Nanobody design against a RimI-like acetylase

The target is ribosomal protein S18 acetylase RimI-like enzyme, from Actinomycetes.

Target sequence: MDADVAIVPMGLGHLRQVLDLGHQVFDTGTKPYTSWSLTSVAEHLDSPDNACWVALDSDRVVGFVLGSMEFELRDDWGYLEWIAVAPDMQGHGIAGRLVEACSAALFARGARRIVTDVESSNTASATLMTRRGFHPAATVTLFVRPNPNDPDAADDAALPPIAPGTKRDLIRRGRLAGDGRGTR

Starting nanobody, numbered sequentially along the chain: EVQLVESGGGLVQPGGSLRLSCAASGRIEGIRVMGWYRQAPGKGRELVAGIYSRTGITGYADSVKGRFTISRDNAKNTLYLQMNSLRPEDTAVYYCAFSDRRRWNEINDDNAYWGQGTLVTVSS

Structure prediction before any mutation:
Amino acid sequence: MDADVAIVPMGLGHLRQVLDLGHQVFDTGTKPYTSWSLTSVAEHLDSPDNACWVALDSDRVVGFVLGSMEFELRDDWGYLEWIAVAPDMQGHGIAGRLVEACSAALFARGARRIVTDVESSNTASATLMTRRGFHPAATVTLFVRPNPNDPDAADDAALPPIAPGTKRDLIRRGRLAGDGRGTR
Amino acid sequence: EVQLVESGGGLVQPGGSLRLSCAASGRIEGIRVMGWYRQAPGKGRELVAGIYSRTGITGYADSVKGRFTISRDNAKNTLYLQMNSLRPEDTAVYYCAFSDRRRWNEINDDNAYWGQGTLVTVSS
């Protein structure tokens, strides 16, 4: 396959294809933490400080990266939140080029470090990140307690695999820090 | 600091239409999301429609998709909600909100500017 692919900043004209590619690549229909939707794309693209890039093969979006300066409200951390490459275009170095474009943009915007979260079973993504200069920093384990009074819950001890690219842990910490001053 | 004033509510028959307006004044730099929310009697406040300030990307609650349209006039700093094919279950106080948060579904009393609300009643 001839991969004469250009890496360019994401614009509004790419939004539909990026959303569709994420639906193709991220398994959003069977995972409890997957939230890939219009909001996932729009919140990144709408930020003037975004680090969003697409990989184009002619007019086709064959990969993308969505990055931001919004990790746990820290002002000097970049966040590489979403990355995908079309299955038929994998193995040609496109993901690495997207990581570099995103990283360069985040560093230029003042990030002193960039964070990305990778599911522990996703060795391909972990290898990619290591080759691009990321280092493991922390591991999070989800502990589950089934309701002992619910017979259906007691029989289902395992969670489905957690899809890469969900922001589950950060959202939970943010909500705890915000404290429950909402409706009672 | 932003002040929001809603208008356009009223009594309308089922199947009718209304257009709500939300006039914003003050410093809107840094506002990322704007939205319409509603609260029916005895219920919590829920998102109806949202729009992003820079890109203009819009989103809708499933219950109003195809019937309601959110829009804005940047020159007038005004947010609109066109409500068509109104149903009795659309009866609520409608609020507009502006926020510097990234997602309109994360907006609450502590992180957004809110208007005082305008009542929409759909009844025969």

Every structure and binding outcome here is a computational prediction, not a measurement.

Problem 1. This trial makes the binder swaps T58S, R102K and D110K. In CDR3, R102 forms salt bridges with target E43, E70 and E81 and hydrogen-bonds to H44. Binder T58 grazes target L38, and D110 has no steady contact. What happens?

Solution. The trio is expected to enhance affinity and becomes the working design. The pose shifts, and K102 lies against target E43 and E70, keeping only the E70 salt bridge. These contacts do not explain the gain.

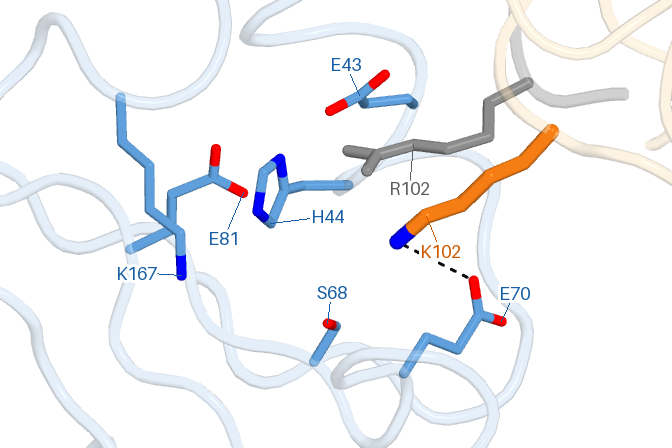
R102K near target E43, H44, E70 and E81, with the old side chain gray, the new one orange and target residues blue. In every panel, a dashed line is a polar contact in that particular model; some don't hold up in repeat predictions, and the text doesn't count them.

Problem 2. In CDR2, R54 hydrogen-bonds to target D46 and rests against P48, while binder G50 and G59 skim the target. How do G50D, R54T and G59A fare?

Solution. They are far inferior by the score, with no reliable pose. Shortening R54 or crowding either glycine site could be responsible.

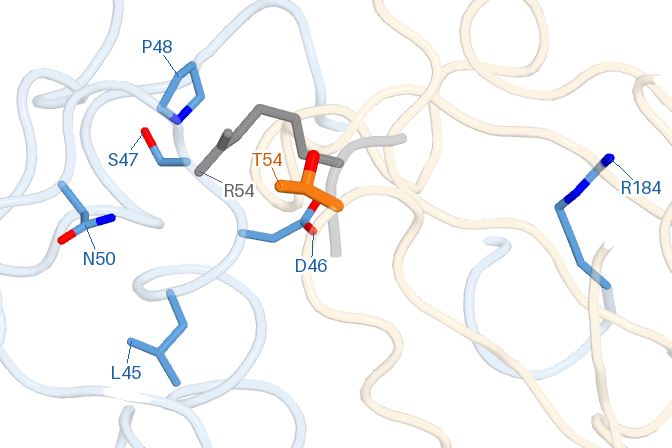
R54T near target D46, S47 and P48.

Problem 3. Binder R32, in CDR1, pairs with target E70. In CDR2, Y52 lies against target A42, E43 and D46, and S53 brushes D46. What follows from R32K, Y52Q and S53V?

Solution. Affinity is expected to fall sharply, and no convincing complex emerges. Losing the aromatic ring is a plausible cause, though not isolated here.

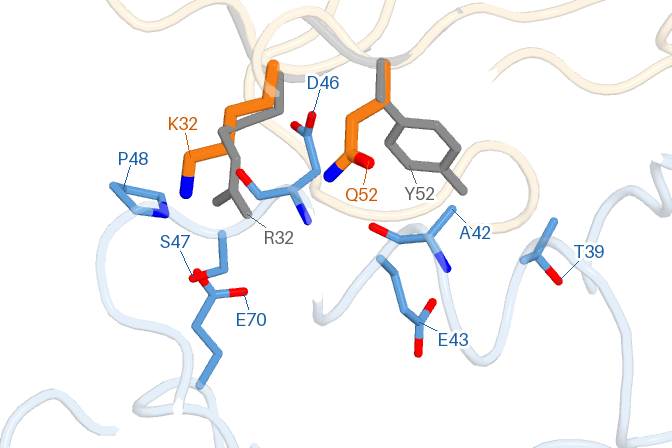
Y52Q and R32K, laid onto the earlier pose, near target A42, E43, D46 and E70.

Problem 4. Binder R103, in CDR3, forms a salt bridge with target E43 but sits near the like-charged R168. What does R103K do?

Solution. It is about level by the score, so the working design stands. In a shifted pose, K103 keeps the bridge and touches target T39. Either positive side chain seems to serve.

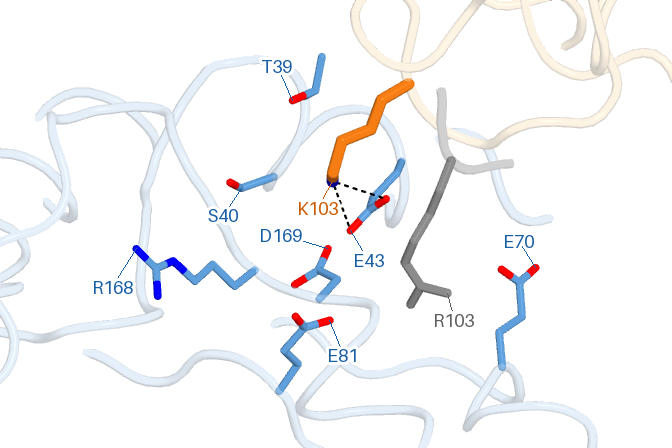
R103K near target T39, E43 and R168.

Problem 5. Binder Y52 covers target A42, E43 and D46, and N105, in CDR3, leans on target R173. What comes of Y52F with N105L?

Solution. The pair is expected to reduce affinity greatly, and its placement is uncertain. The tyrosine hydroxyl may matter beside acidic residues, but N105L could equally be responsible.

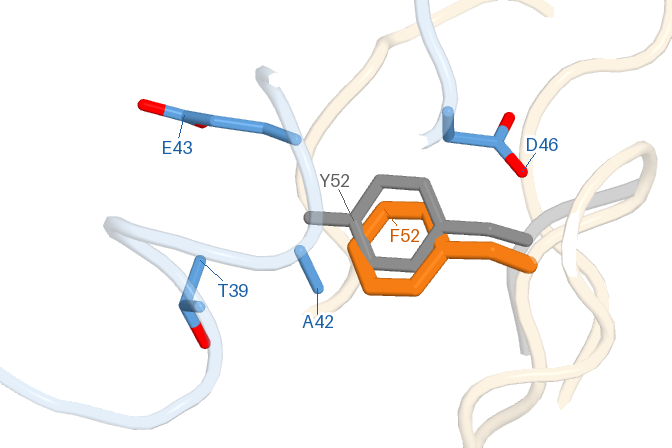
Y52F near target A42, E43 and D46.

Problem 6. In CDR2, I57 nestles against target L12, L38, A42 and G182. What is the effect of I57V?

Solution. By the score it is far inferior, and no dependable pose is found. Valine is just one carbon smaller, suggesting that this hydrophobic patch needs isoleucine's full reach.

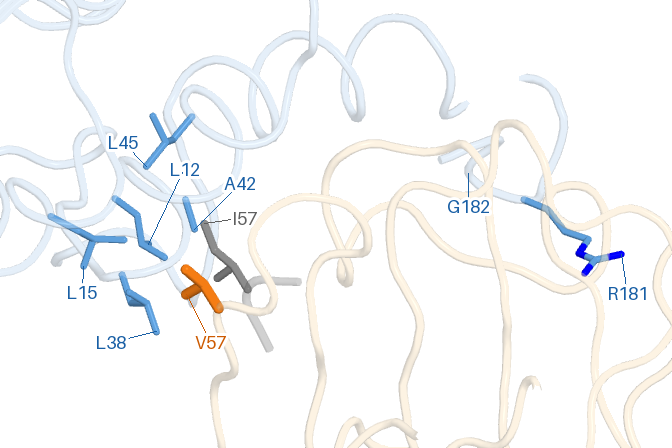
I57V near target L12, L15, L38 and A42.

Problem 7. In CDR2, T55 touches target L12 and L45 and hydrogen-bonds to D46. Binder R103 pairs with target E43, and N105 meets target R173. How do T55Y, R103W and N105Y perform?

Solution. A large reduction in affinity is expected, with no trustworthy pose. The bulky rings may not fit, particularly where the small threonine serves both leucines and an acid.

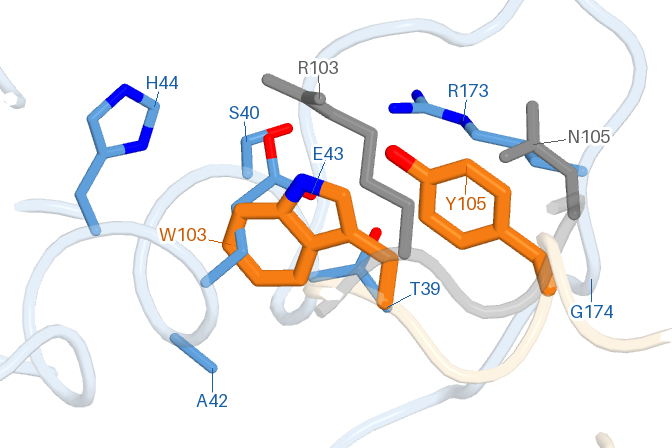
R103W and N105Y, laid onto the earlier pose, near target E43 and R173.

Problem 8. This trial combines Y52N, G59K and N105T. Binder Y52 sits on target A42, E43 and D46, G59 skims target L38, and N105 touches target R173. What results?

Solution. The variant is far inferior by the score and cannot be placed with confidence. Losing the ring or putting a charge beside a leucine might each contribute.

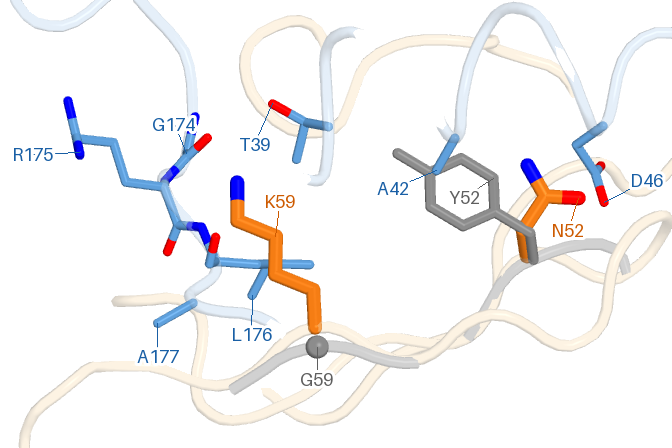
Y52N and G59K, laid onto the earlier pose, near target A42, D46 and L176.

Problem 9. Binder G59 makes only glancing contact with target L38, L176 and G178. What does G59V do?

Solution. This swap is expected to enhance affinity and joins the working design. The pose shifts, and V59 settles against target L38 and T39, probably extending the hydrophobic contact beside binder I57. The alanine and lysine tried here came with other swaps, so their own effects are unknown.

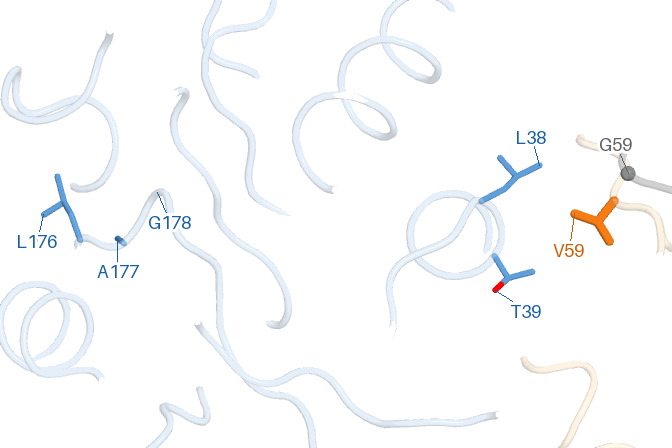
G59V near target L38, T39 and L176.

Problem 10. Binder R54 lies along target D46 and P48, hydrogen-bonding to D46 through both side chain and backbone. What about R54G?

Solution. It is inferior by the score. The pose moves, and only the bond from the binder's backbone survives, so the arginine side chain appears to add useful grip.

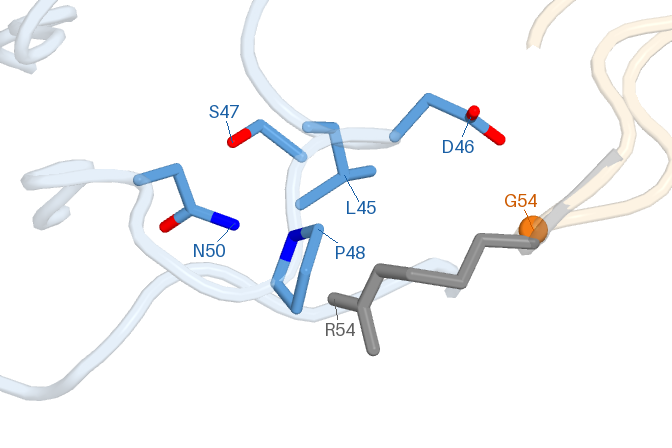
R54G near target D46, S47 and P48.

Problem 11. Binder K102 now contacts only target E70, through a salt bridge, and N105 grazes target K167. How do K102Y and N105D fare?

Solution. Together they are superior by the score, and both enter the working design. Y102 lies against target E43, D46 and S47, hydrogen-bonding to D46 and to the backbone of D46 and S47. Binder D105 has no steady contact, so the tyrosine is the likelier contributor, though it is not tested alone.

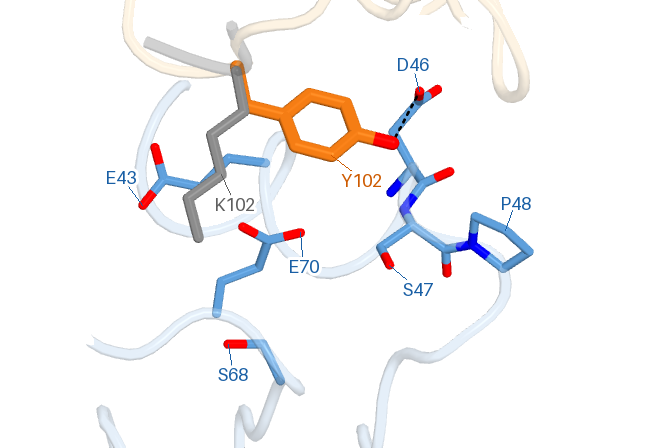
K102Y near target E43, D46, S47 and E70.

Problem 12. Binder K110, in CDR3, makes no lasting contact with the target. What does K110L change?

Solution. Affinity is expected to stay about the same, and the swap is not kept. Leucine also makes no steady contact, which probably explains the indifference.

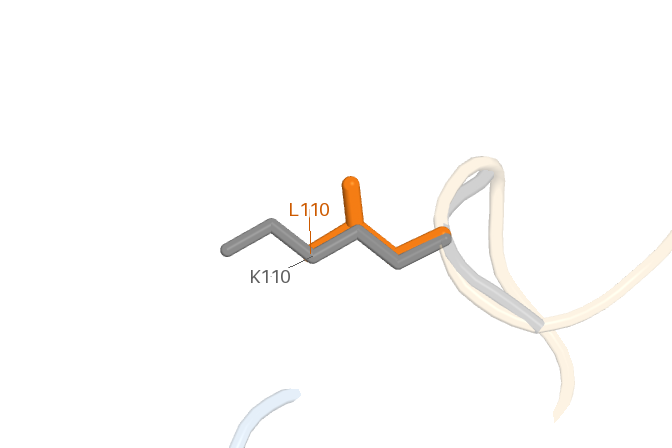
K110L, with the old binder laid onto the new pose and no target residue close enough to draw.

Problem 13. Binder Y52 still rests on target A42, E43 and D46. What is the outcome of Y52E?

Solution. It is expected to reduce affinity severely, and no credible pose remains. Glutamate gives up the ring's packing and is probably repelled by the neighboring target acids.

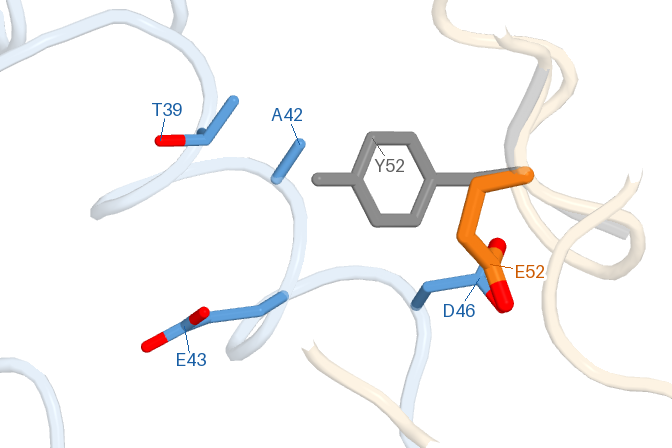
Y52E, laid onto the earlier pose, near target A42, E43 and D46.

Problem 14. Binder I57 contacts target L12, L15, L38 and A42, while S58 brushes target L38 and R103 now just grazes target E43. How do I57L, S58F and R103S perform?

Solution. The set is far inferior by the score. In a shifted pose, L57 loses target L38, F58 adds no real packing, and S103 has no steady partner. As with I57V, side-chain shape may matter, though the other swaps cloud that reading.

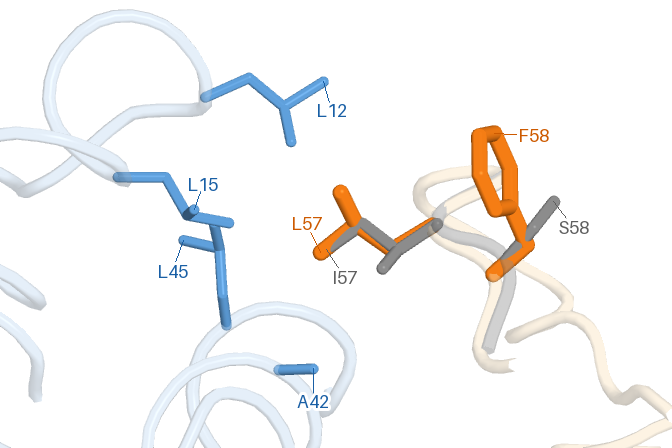
I57L and S58F, with the old binder laid onto the new pose, near target L12, L15, A42 and L45.

Problem 15. Binder R32 forms a salt bridge with target E70, and Y102 hydrogen-bonds to target D46 and S47. What follows from R32S with Y102F?

Solution. Affinity is expected to drop steeply. S32 loses the bridge, F102 still packs but forms no hydrogen bonds, and binder I57 slips off target L15. Both polar losses may contribute.

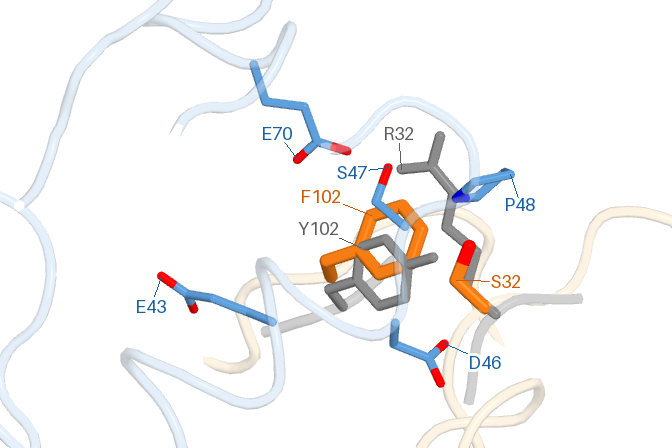
Y102F and R32S near target E43, D46, S47 and E70.

Problem 16. Binder Y102 packs against target E43, D46 and S47, with hydrogen bonds to the latter pair. What does Y102L do alone?

Solution. By the score, it is inferior. L102 still touches target D46 and S47 but loses E43 and the hydrogen bonds, suggesting that hydrophobic bulk cannot replace a ring with a hydroxyl.

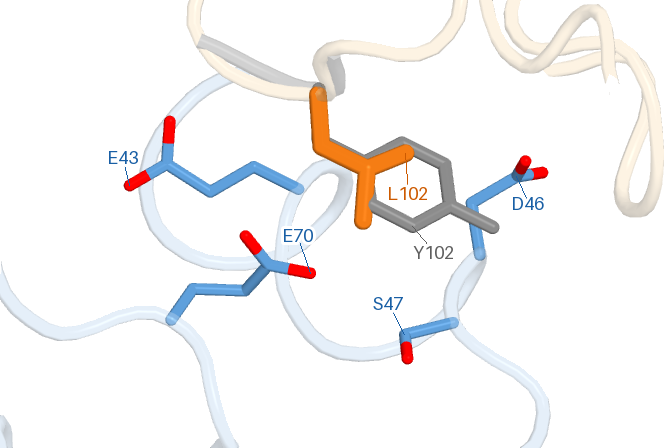
Y102L, with the old binder laid onto the new pose, near target E43, D46 and S47.

Problem 17. Binder Y102 bonds to target D46 and S47, and R103 lightly touches target E43. How do Y102H and R103H fare?

Solution. The pair is expected to reduce affinity. The pose shifts, with H102 hydrogen-bonding to target E70 and H103 to target E43 and R172. These bonds apparently do not make up for those the tyrosine made.

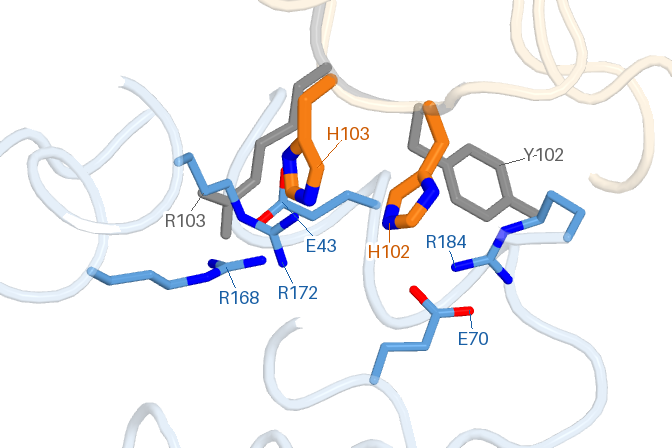
Y102H and R103H, with the old binder laid onto the new pose, near target E43, E70 and R172.

The best design overall comes from trial 11 and carries T58S, G59V, R102Y, N105D and D110K relative to the start. It is far superior to the start by the score, with a moderately confident predicted interface.

Final sequence: EVQLVESGGGLVQPGGSLRLSCAASGRIEGIRVMGWYRQAPGKGRELVAGIYSRTGISVYADSVKGRFTISRDNAKNTLYLQMNSLRPEDTAVYYCAFSDRYRWDEINDKNAYWGQGTLVTVSS

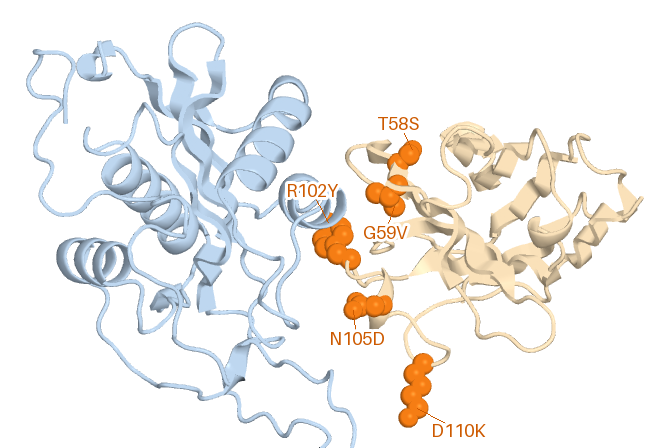
The final complex, with the target pale blue, the binder pale orange and side chains that differ from the start as orange spheres.

The predictions favor a binder that covers the target's hydrophobic patch at L12, L15, L38 and A42 with isoleucine at 57, supported by valine at 59 against target L38 and T39. Around target D46 they favor side chains that combine packing with polar chemistry: tyrosine at binder positions 52 and 102, arginine at 54 and threonine at 55. Binder R32 supplies a salt bridge to target E70, though neither it nor T55 is changed alone. Lysine serves about as well as arginine at binder position 103, and leucine as well as lysine at 110. The predictions disfavor an acid at binder position 52, trimming the side chains at 54 or 57, and giving up the hydrogen bonds of Y102.